Student: The binder covers a helical face of the target, a nearby loop and the C-terminal tail. The target is a DUF1488 domain-containing protein from Oxalobacteraceae, and the binder is an antibody Fv.

Target: MNQQISPTLTDSGVLFTVTVDSLRHQCLIQKDALMQLTGSQPGNADLDEMTVFRSFEGKISGVARRLVAAGVQGGPLVLTRNTFAAPPVAS

Starting design: VH: EVQLVESGPSLVKPSQTLSLTCSVTGDSITSNFWNWIRKFPGNKLEFMGYISLRGSTYYKPSLKSRISITRDTSKNQYFLQLNSVTAEDTATYYCARNYLSPTGLPLGLGYWGQGTSVTVSS VL: DIQMTQTTSSLSASLGDGITISCRASQDILNFLNWYQQKPDGTVKLLIYYASYLHSGVPSRFSGSGSGTDYSLTISNLEQEDIATYFCQQGTFDDETFGGGTKLEIK

The predicted pose of the binder on its target:
Amino acid sequence: MNQQISPTLTDSGVLFTVTVDSLRHQCLIQKDALMQLTGSQPGNADLDEMTVFRSFEGKISGVARRLVAAGVQGGPLVLTRNTFAAPPVAS
Amino acid sequence: EVQLVESGPSLVKPSQTLSLTCSVTGDSITSNFWNWIRKFPGNKLEFMGYISLRGSTYYKPSLKSRISITRDTSKNQYFLQLNSVTAEDTATYYCARNYLSPTGLPLGLGYWGQGTSVTVSS
Amino acid sequence: DIQMTQTTSSLSASLGDGITISCRASQDILNFLNWYQQKPDGTVKLLIYYASYLHSGVPSRFSGSGSGTDYSLTISNLEQEDIATYFCQQGTFDDETFGGGTKLEIK
């Protein structure tokens, strides 16, 4: 049975799934992470989250799959602004 | 210091299976992502796939029907098998380990083996 | 597939010069861009990850810049040891692809 859950807009962001080792994993990309992908400012009420998700879907899913493969847990796995941020600068 | 060393045959006949070993010292293969990369004549590089710290695998879609990446954690080794090879699989094969972000995201191929040359020919 | 283009296949420069190598992606790669150095003996080293971060042990005369689709590697104060081929690579899970390389020679 190959039921796929289509990406769904929620109050918290876009809910989607990825497959790793033949298992489906529920993921959520937050609005702030989507805004970072476009360079939009935080709090932009005009952000079309689903359109942004579709534009970057392959890359978002690739990042999610790699985090799942690394053993990062979540129900759902949450992708935040920090997921796509540069590594911290050493002080 | 992390070191990766590729080993295996330098000549493989068409239609056979290419089998390579990456021997890792200075790190555990359960600590990172472990990759296979190849360089064709003419210097084109191709990512082939990886096995993760959890043993999860990913294969480049164009190779998925004939590639397998496995590991033996007791020997600290991981392996490439490429089935049904042709002359177009002639390349230098590299194993490589990622550099990881603080969140565990693989960023770049931080450590590479020296490479092993494989020719597919009658 | 995301195509990575290095339009300059070879470059010749003098010791002490600065040079810039360009890399263009066919679509936005979100700063998931790495630079590698392949020495003539075939050894490969990671120089830059995430567009602009130096990997451990890489001299500060190497730097990376860019965003979106356009990225650059800059090498200042060229030294003899910098003779190598330089590759860019976009590093997403599904689309990891390399540029064609830029060979640097010191004259």

What meets what?

Tutor: The heavy chain lies around the target's A69 and A70, the light chain covers F56 and K59, and both reach R66 and the tail. Numbering is sequential along each chain, not an antibody scheme, and residues without a chain label are the target's. Every structure here is modelled, and every verdict on binding is predicted from that interface rather than measured. Each round mutates the baseline, the best design so far.

Student: Round 1 is light-chain L30E/F93S. The leucine rests against L37, F56 and K59, while the phenylalanine grazes R66. What happens?

Tutor: Predicted affinity decreases, so the starting design remains the baseline. The glutamate keeps only L37, and the serine still grazes R66. A charge probably suits that oily patch poorly, though either mutation could contribute.

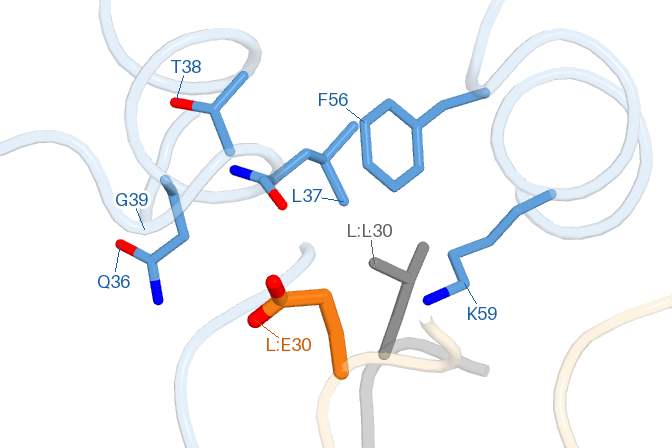
Light-chain L30E near target L37, F56 and K59, with the old side chain gray, the new one orange and target residues blue. Only one of the repeated predictions is pictured each time, with dashes for its possible hydrogen bonds; the text follows the consensus of the predictions, so the two can differ.

Student: What about heavy-chain L53Q/T103I? The leucine touches A70, and the threonine just brushes L67 and V72.

Tutor: Predicted affinity increases, and both mutations enter the baseline. The glutamine stays on A70, while the isoleucine settles against L67 and T83. Better hydrophobic packing is a plausible reason, but neither mutation is tested alone.

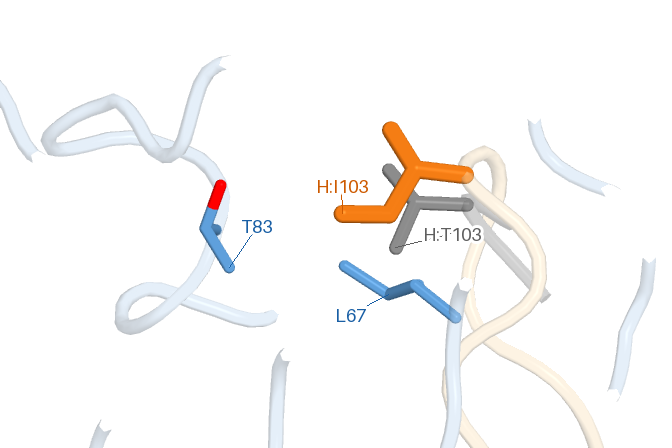
Heavy-chain T103I beside target L67 and T83.

Student: Light-chain G91 hydrogen-bonds to R66 through its backbone. How does light-chain G91L fare?

Tutor: By the model, it is far less likely to bind. The hydrogen bond disappears, and the leucine hardly reaches R66. The loop may need glycine's small size or flexibility to present its backbone.

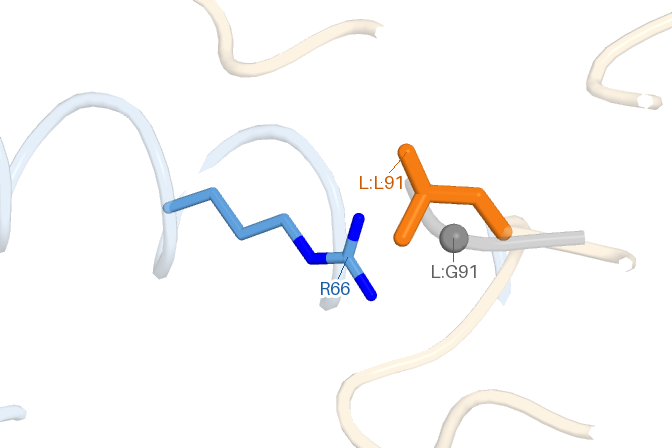
Light-chain G91L beside target R66.

Student: Round 4 pairs heavy-chain F33D with light-chain L30W. The phenylalanine covers R66, A69 and A70, and the leucine L37, F56 and K59.

Tutor: Predicted affinity decreases sharply. No reliable bound arrangement emerges, so new contacts are unknown. Lost aromatic packing or crowding by tryptophan could be responsible.

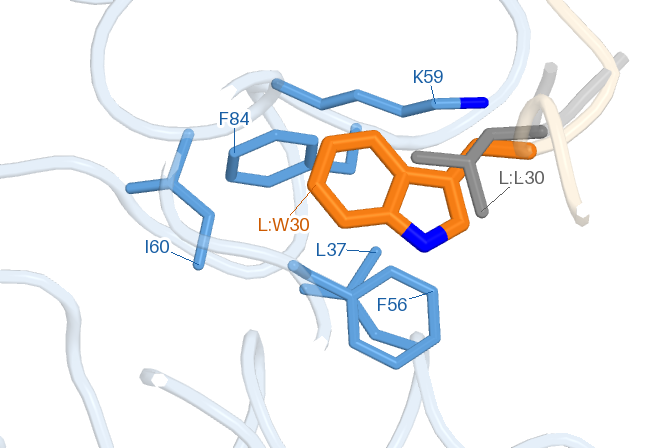
Light-chain L30W among target L37, F56, K59, I60 and F84.

Student: And light-chain Y50I/E96A? The tyrosine hydrogen-bonds to the F84 backbone and lies on A85 and A86. The glutamate forms a salt bridge with R66.

Tutor: The model makes this pair much less likely to bind. The isoleucine retains only A86, and the alanine has no lasting contact. Light-chain D94 picks up R66, but apparently cannot make up for the lost polar anchors.

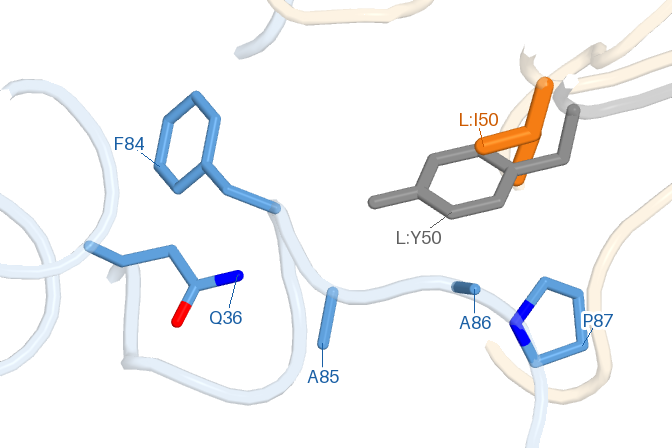
Light-chain Y50I near target F84, A85, A86 and P87.

Student: Round 6 combines heavy-chain P106F and light-chain Y53W. The proline sits against R66, the tyrosine against P87.

Tutor: There is a large decrease in predicted affinity. The phenylalanine meets P87 instead of R66, and the tryptophan meets V89. The bigger rings may force the tail to sit differently.

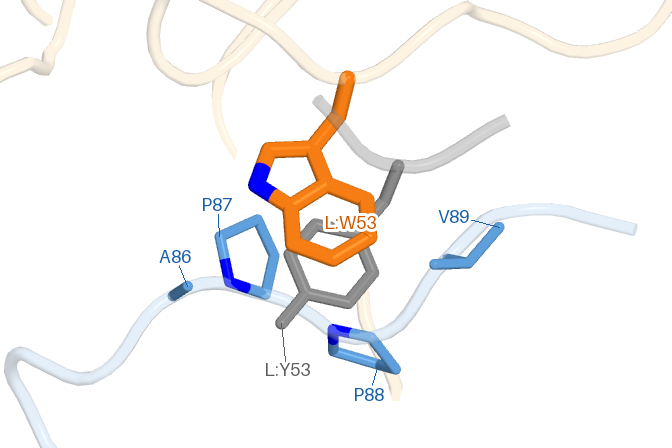
Light-chain Y53W along target A86, P87, P88 and V89.

Student: What does light-chain L30F do alone? The baseline leucine still touches L37, F56 and K59.

Tutor: Predicted affinity decreases steeply. The ring keeps only F56, and light-chain Q27 and light-chain D28 lose their hydrogen bonds to K59. Being hydrophobic seems insufficient here: the shape must fit too.

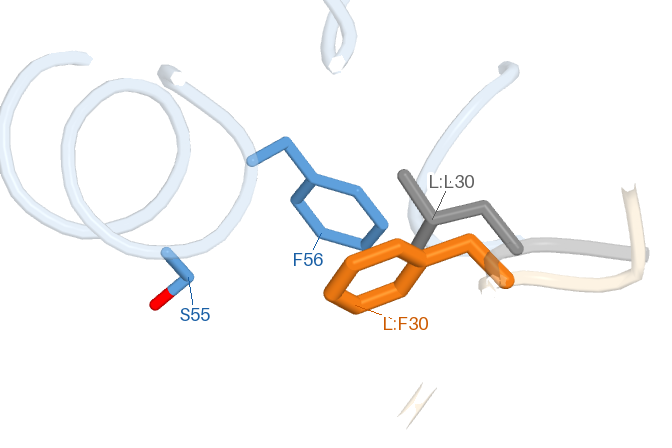
Light-chain L30F near target S55 and F56, with the old binder overlaid on the new pose.

Student: Round 8 brings heavy-chain Y50N/Q53H/Y99F and light-chain Y53F. In that order, the old residues contact R66, contact A70, skim A90 and rest on P87.

Tutor: This design is far less likely to bind, by the model, and its placement on the target is uncertain. Removing the ring beside R66 might matter, but no contacts are available to single out a cause.

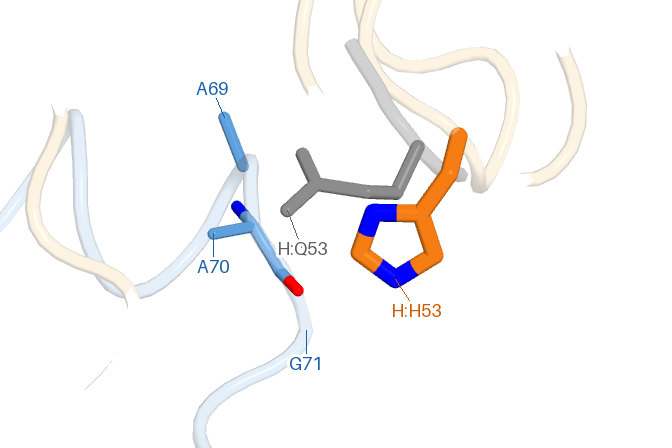
Heavy-chain Q53H near target A69, A70 and G71.

Student: How about heavy-chain S56N/I103F? The serine hydrogen-bonds to D21 and touches A69, while the isoleucine lies against L67 and T83.

Tutor: Predicted affinity decreases greatly, with no dependable complex to inspect. Both replacements are larger, so crowding at either site is a reasonable guess.

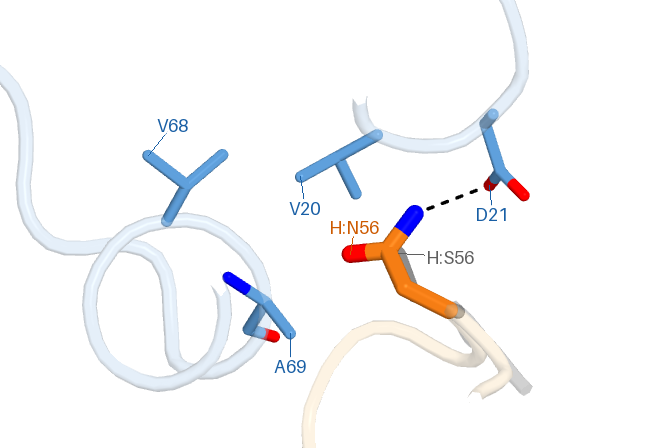
Heavy-chain S56N near target V20, D21, V68 and A69.

Student: Light-chain D94 makes a salt bridge with R65. What comes of light-chain D94E?

Tutor: By the model it is more likely to bind, and it joins the baseline. The glutamate keeps the bridge and also packs against R65, though light-chain L30 loses touch with K59. The extra methylene probably gives the same charge a more comfortable reach.

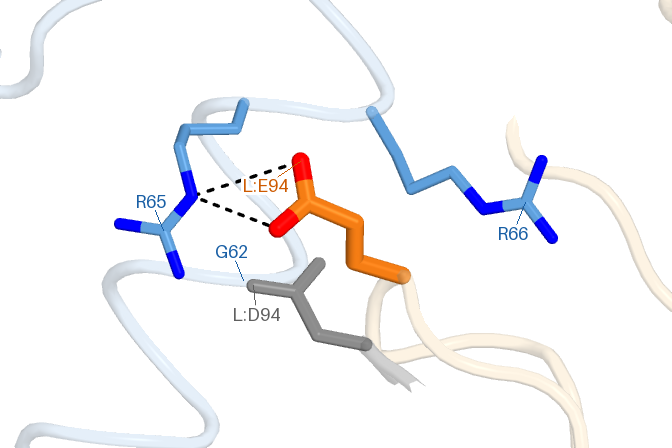
Light-chain D94E beside target G62, R65 and R66.

Student: Round 11 is heavy-chain Y50R/P102L/L107M with light-chain Y49D. The heavy-chain tyrosine touches R66 and the proline P88. The leucine and the light-chain framework tyrosine share P87.

Tutor: A large decrease in predicted affinity follows, and the binder cannot be placed reliably. Arginine might repel R66, and aspartate seems a poor partner for a proline ring, but neither effect is isolated.

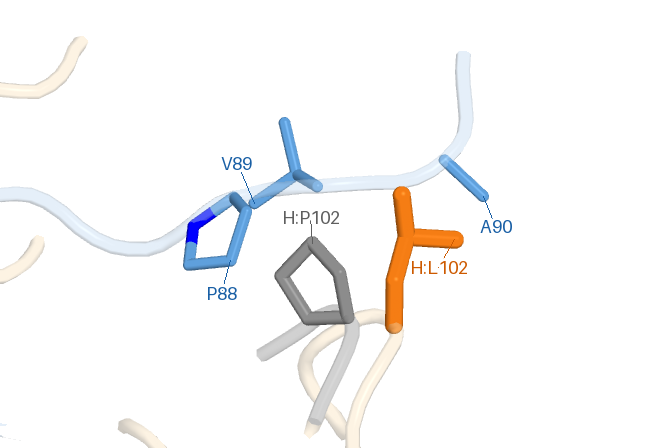
Heavy-chain P102L near target P88, V89 and A90.

Student: What if heavy-chain P106W alone replaces the proline lying against R66?

Tutor: Binding becomes much less likely in the model. Like the earlier phenylalanine, tryptophan trades R66 for P87. Nearby, heavy-chain P102 loses P88 and heavy-chain I103 loses T83, suggesting that a bulky ring here distorts the fit of the heavy chain's third binding loop.

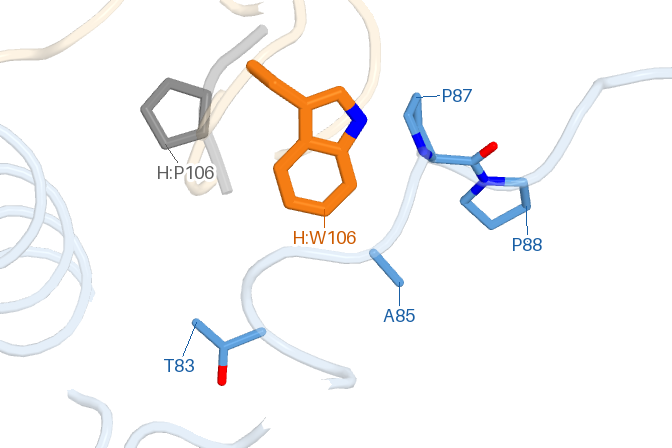
Heavy-chain P106W near target T83, A85, P87 and P88, with the old binder overlaid on the new pose.

Student: Round 13 joins heavy-chain S56D to light-chain F93D. The serine bonds to D21 and touches A69, and the phenylalanine now rests on K59 and V63.

Tutor: Predicted affinity decreases markedly. The heavy-chain aspartate touches V20 and A69 but puts its negative charge near D21. The light-chain aspartate only brushes R65 and R66. Repulsion and lost packing could both contribute.

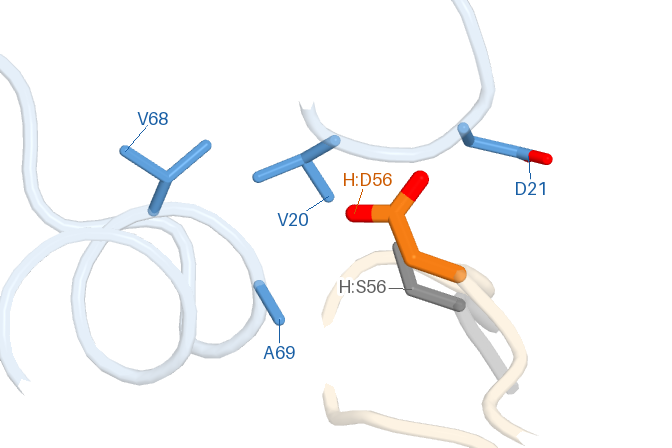
Heavy-chain S56D among target V20, D21, V68 and A69.

Student: And heavy-chain F33T/S56D with light-chain D28V/G91N? The phenylalanine covers R66, A69 and A70, and the serine meets D21 and A69. The light-chain aspartate touches F56 and bonds to K59 through its backbone, as the glycine does to R66.

Tutor: The model finds this far less likely to bind and offers no trustworthy pose. The same possible repulsion from D21 comes with the loss of a ring and a glycine, so the blame cannot be divided.

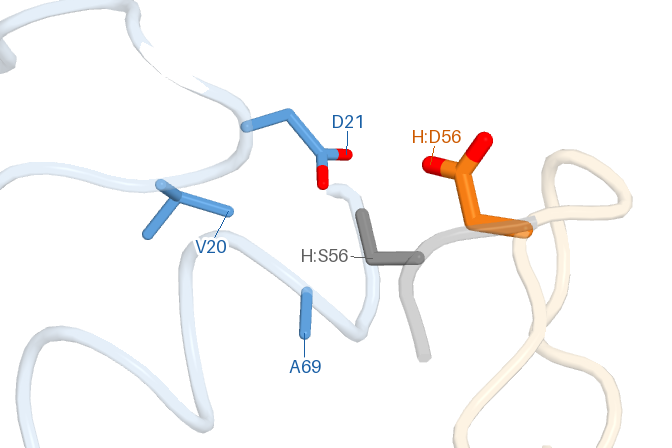
Heavy-chain S56D beside target V20, D21 and A69.

Student: Round 15 restores a starting residue through heavy-chain Q53L and adds light-chain F93P. The glutamine contacts A70, the phenylalanine K59 and V63.

Tutor: Predicted affinity decreases substantially. The leucine keeps A70, the proline meets G62, V63 and R66, and heavy-chain R54 loses a salt bridge to D21. Proline may constrain its loop unfavorably, although giving up the glutamine could also matter.

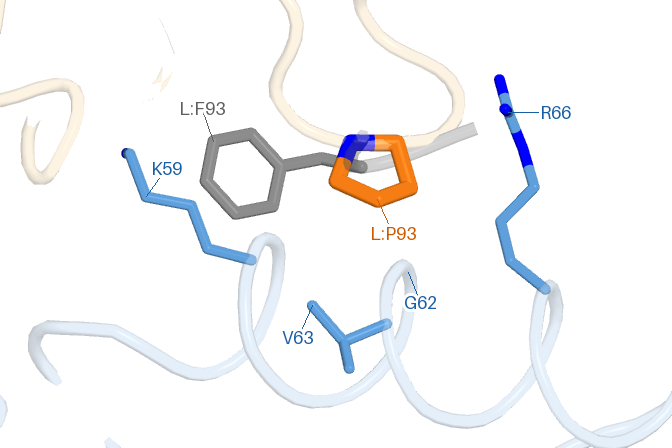
Light-chain F93P near target K59, G62, V63 and R66.

Student: Heavy-chain S101 has no persistent contact with the target. What does heavy-chain S101D do?

Tutor: It leaves the design much less likely to bind, by the model. The aspartate finds no steady partner either, so direct contacts do not explain this. The effect may be indirect, since heavy-chain I103 loses T83 and heavy-chain R54 loses its bridge to D21.

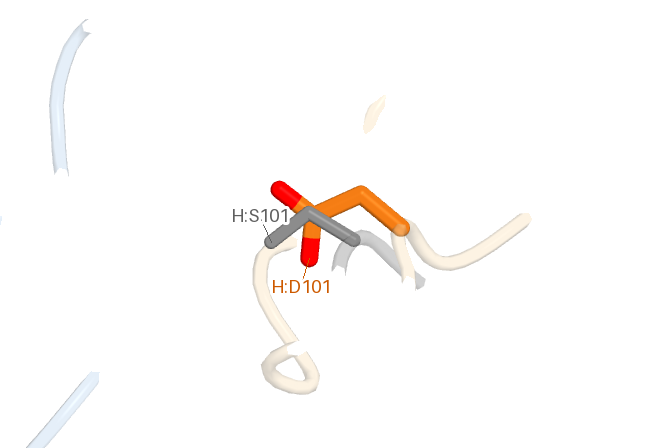
Heavy-chain S101D, with no target residue near enough to draw.

Student: Round 17 is heavy-chain R54L with light-chain L30E/T92I/E96I. The arginine pairs with D21, bonds to the V68 backbone and touches V68 and A69. The light-chain leucine covers L37 and F56, the threonine skims G62, V63 and R66, and the glutamate pairs with R66.

Tutor: Predicted affinity decreases heavily, and the bound arrangement is unresolved. Removing salt bridges while putting a charge on an oily patch is a plausible explanation.

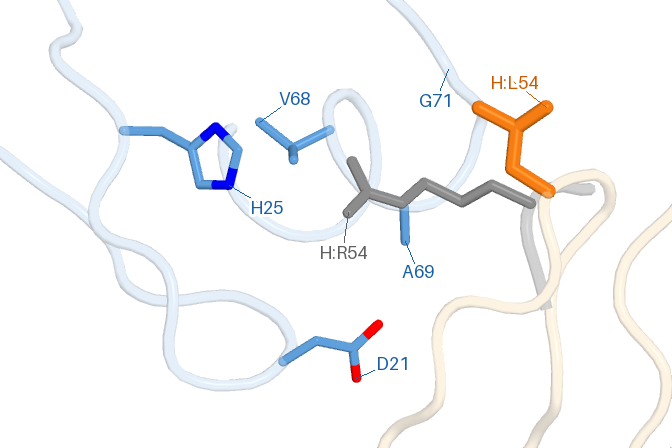
Heavy-chain R54L near target D21, H25, V68, A69 and G71.

Student: What about heavy-chain Y99R/P102S with light-chain T92I/F93L? The tyrosine has no stable contact, and the proline touches P88. The threonine skims G62, V63 and R66, and the phenylalanine lies on K59 and V63.

Tutor: Predicted affinity increases, making this the baseline. The arginine hydrogen-bonds to the V89 backbone, and the serine rests against V89. Both new light-chain residues contact K59, and the isoleucine's backbone bonds to R66. The fit may improve at both tail and helix, but no single mutation can take the credit.

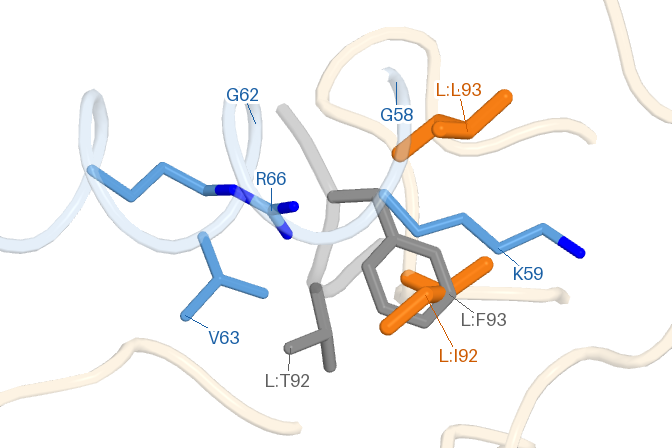
Light-chain T92I/F93L near target G58, K59, G62, V63 and R66.

Student: Which design comes out best overall?

Tutor: That one, carrying heavy-chain L53Q/Y99R/P102S/T103I and light-chain T92I/F93L/D94E. By the model, it is far more likely to bind than the start, and its interface is predicted with confidence.

Final design: VH: EVQLVESGPSLVKPSQTLSLTCSVTGDSITSNFWNWIRKFPGNKLEFMGYISQRGSTYYKPSLKSRISITRDTSKNQYFLQLNSVTAEDTATYYCARNRLSSIGLPLGLGYWGQGTSVTVSS VL: DIQMTQTTSSLSASLGDGITISCRASQDILNFLNWYQQKPDGTVKLLIYYASYLHSGVPSRFSGSGSGTDYSLTISNLEQEDIATYFCQQGILEDETFGGGTKLEIK

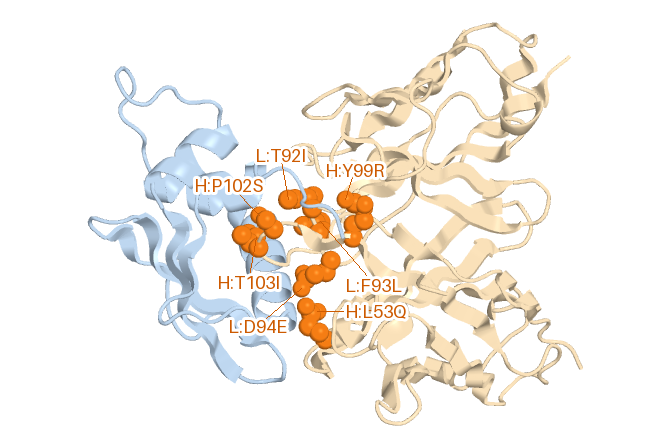
The whole final complex, with the target pale blue, the binder pale orange and side chains that differ from the start as orange spheres.

Student: So what does this target want from a binder?

Tutor: At R65 and R66, the predictions favor acidic partners, light-chain E94 and light-chain E96. They also favor keeping light-chain G91 for its backbone bond and heavy-chain P106 for compact packing against R66. The L37 and F56 patch suits leucine at light-chain 30.

Other preferences are less certain because they come from combined mutations. The favored design has aliphatic side chains at heavy-chain 103, against L67 and T83, and at light-chain 92 and 93, against K59. Aromatic rings at heavy-chain 33 and 50 cover the helix, while heavy-chain Q53, heavy-chain R54 and heavy-chain S56 supply hydrogen bonds around its end and to D21. Tyrosines at light-chain 49, 50 and 53 line the tail, and heavy-chain R99 bonds to its backbone.

The predictions argue against aromatic bulk at light-chain 30 or heavy-chain 106, leucine at light-chain 91 and aspartate at heavy-chain 101. More tentatively, they discourage acids beside D21 or on the L37 and F56 patch, and removing the salt bridge to R66.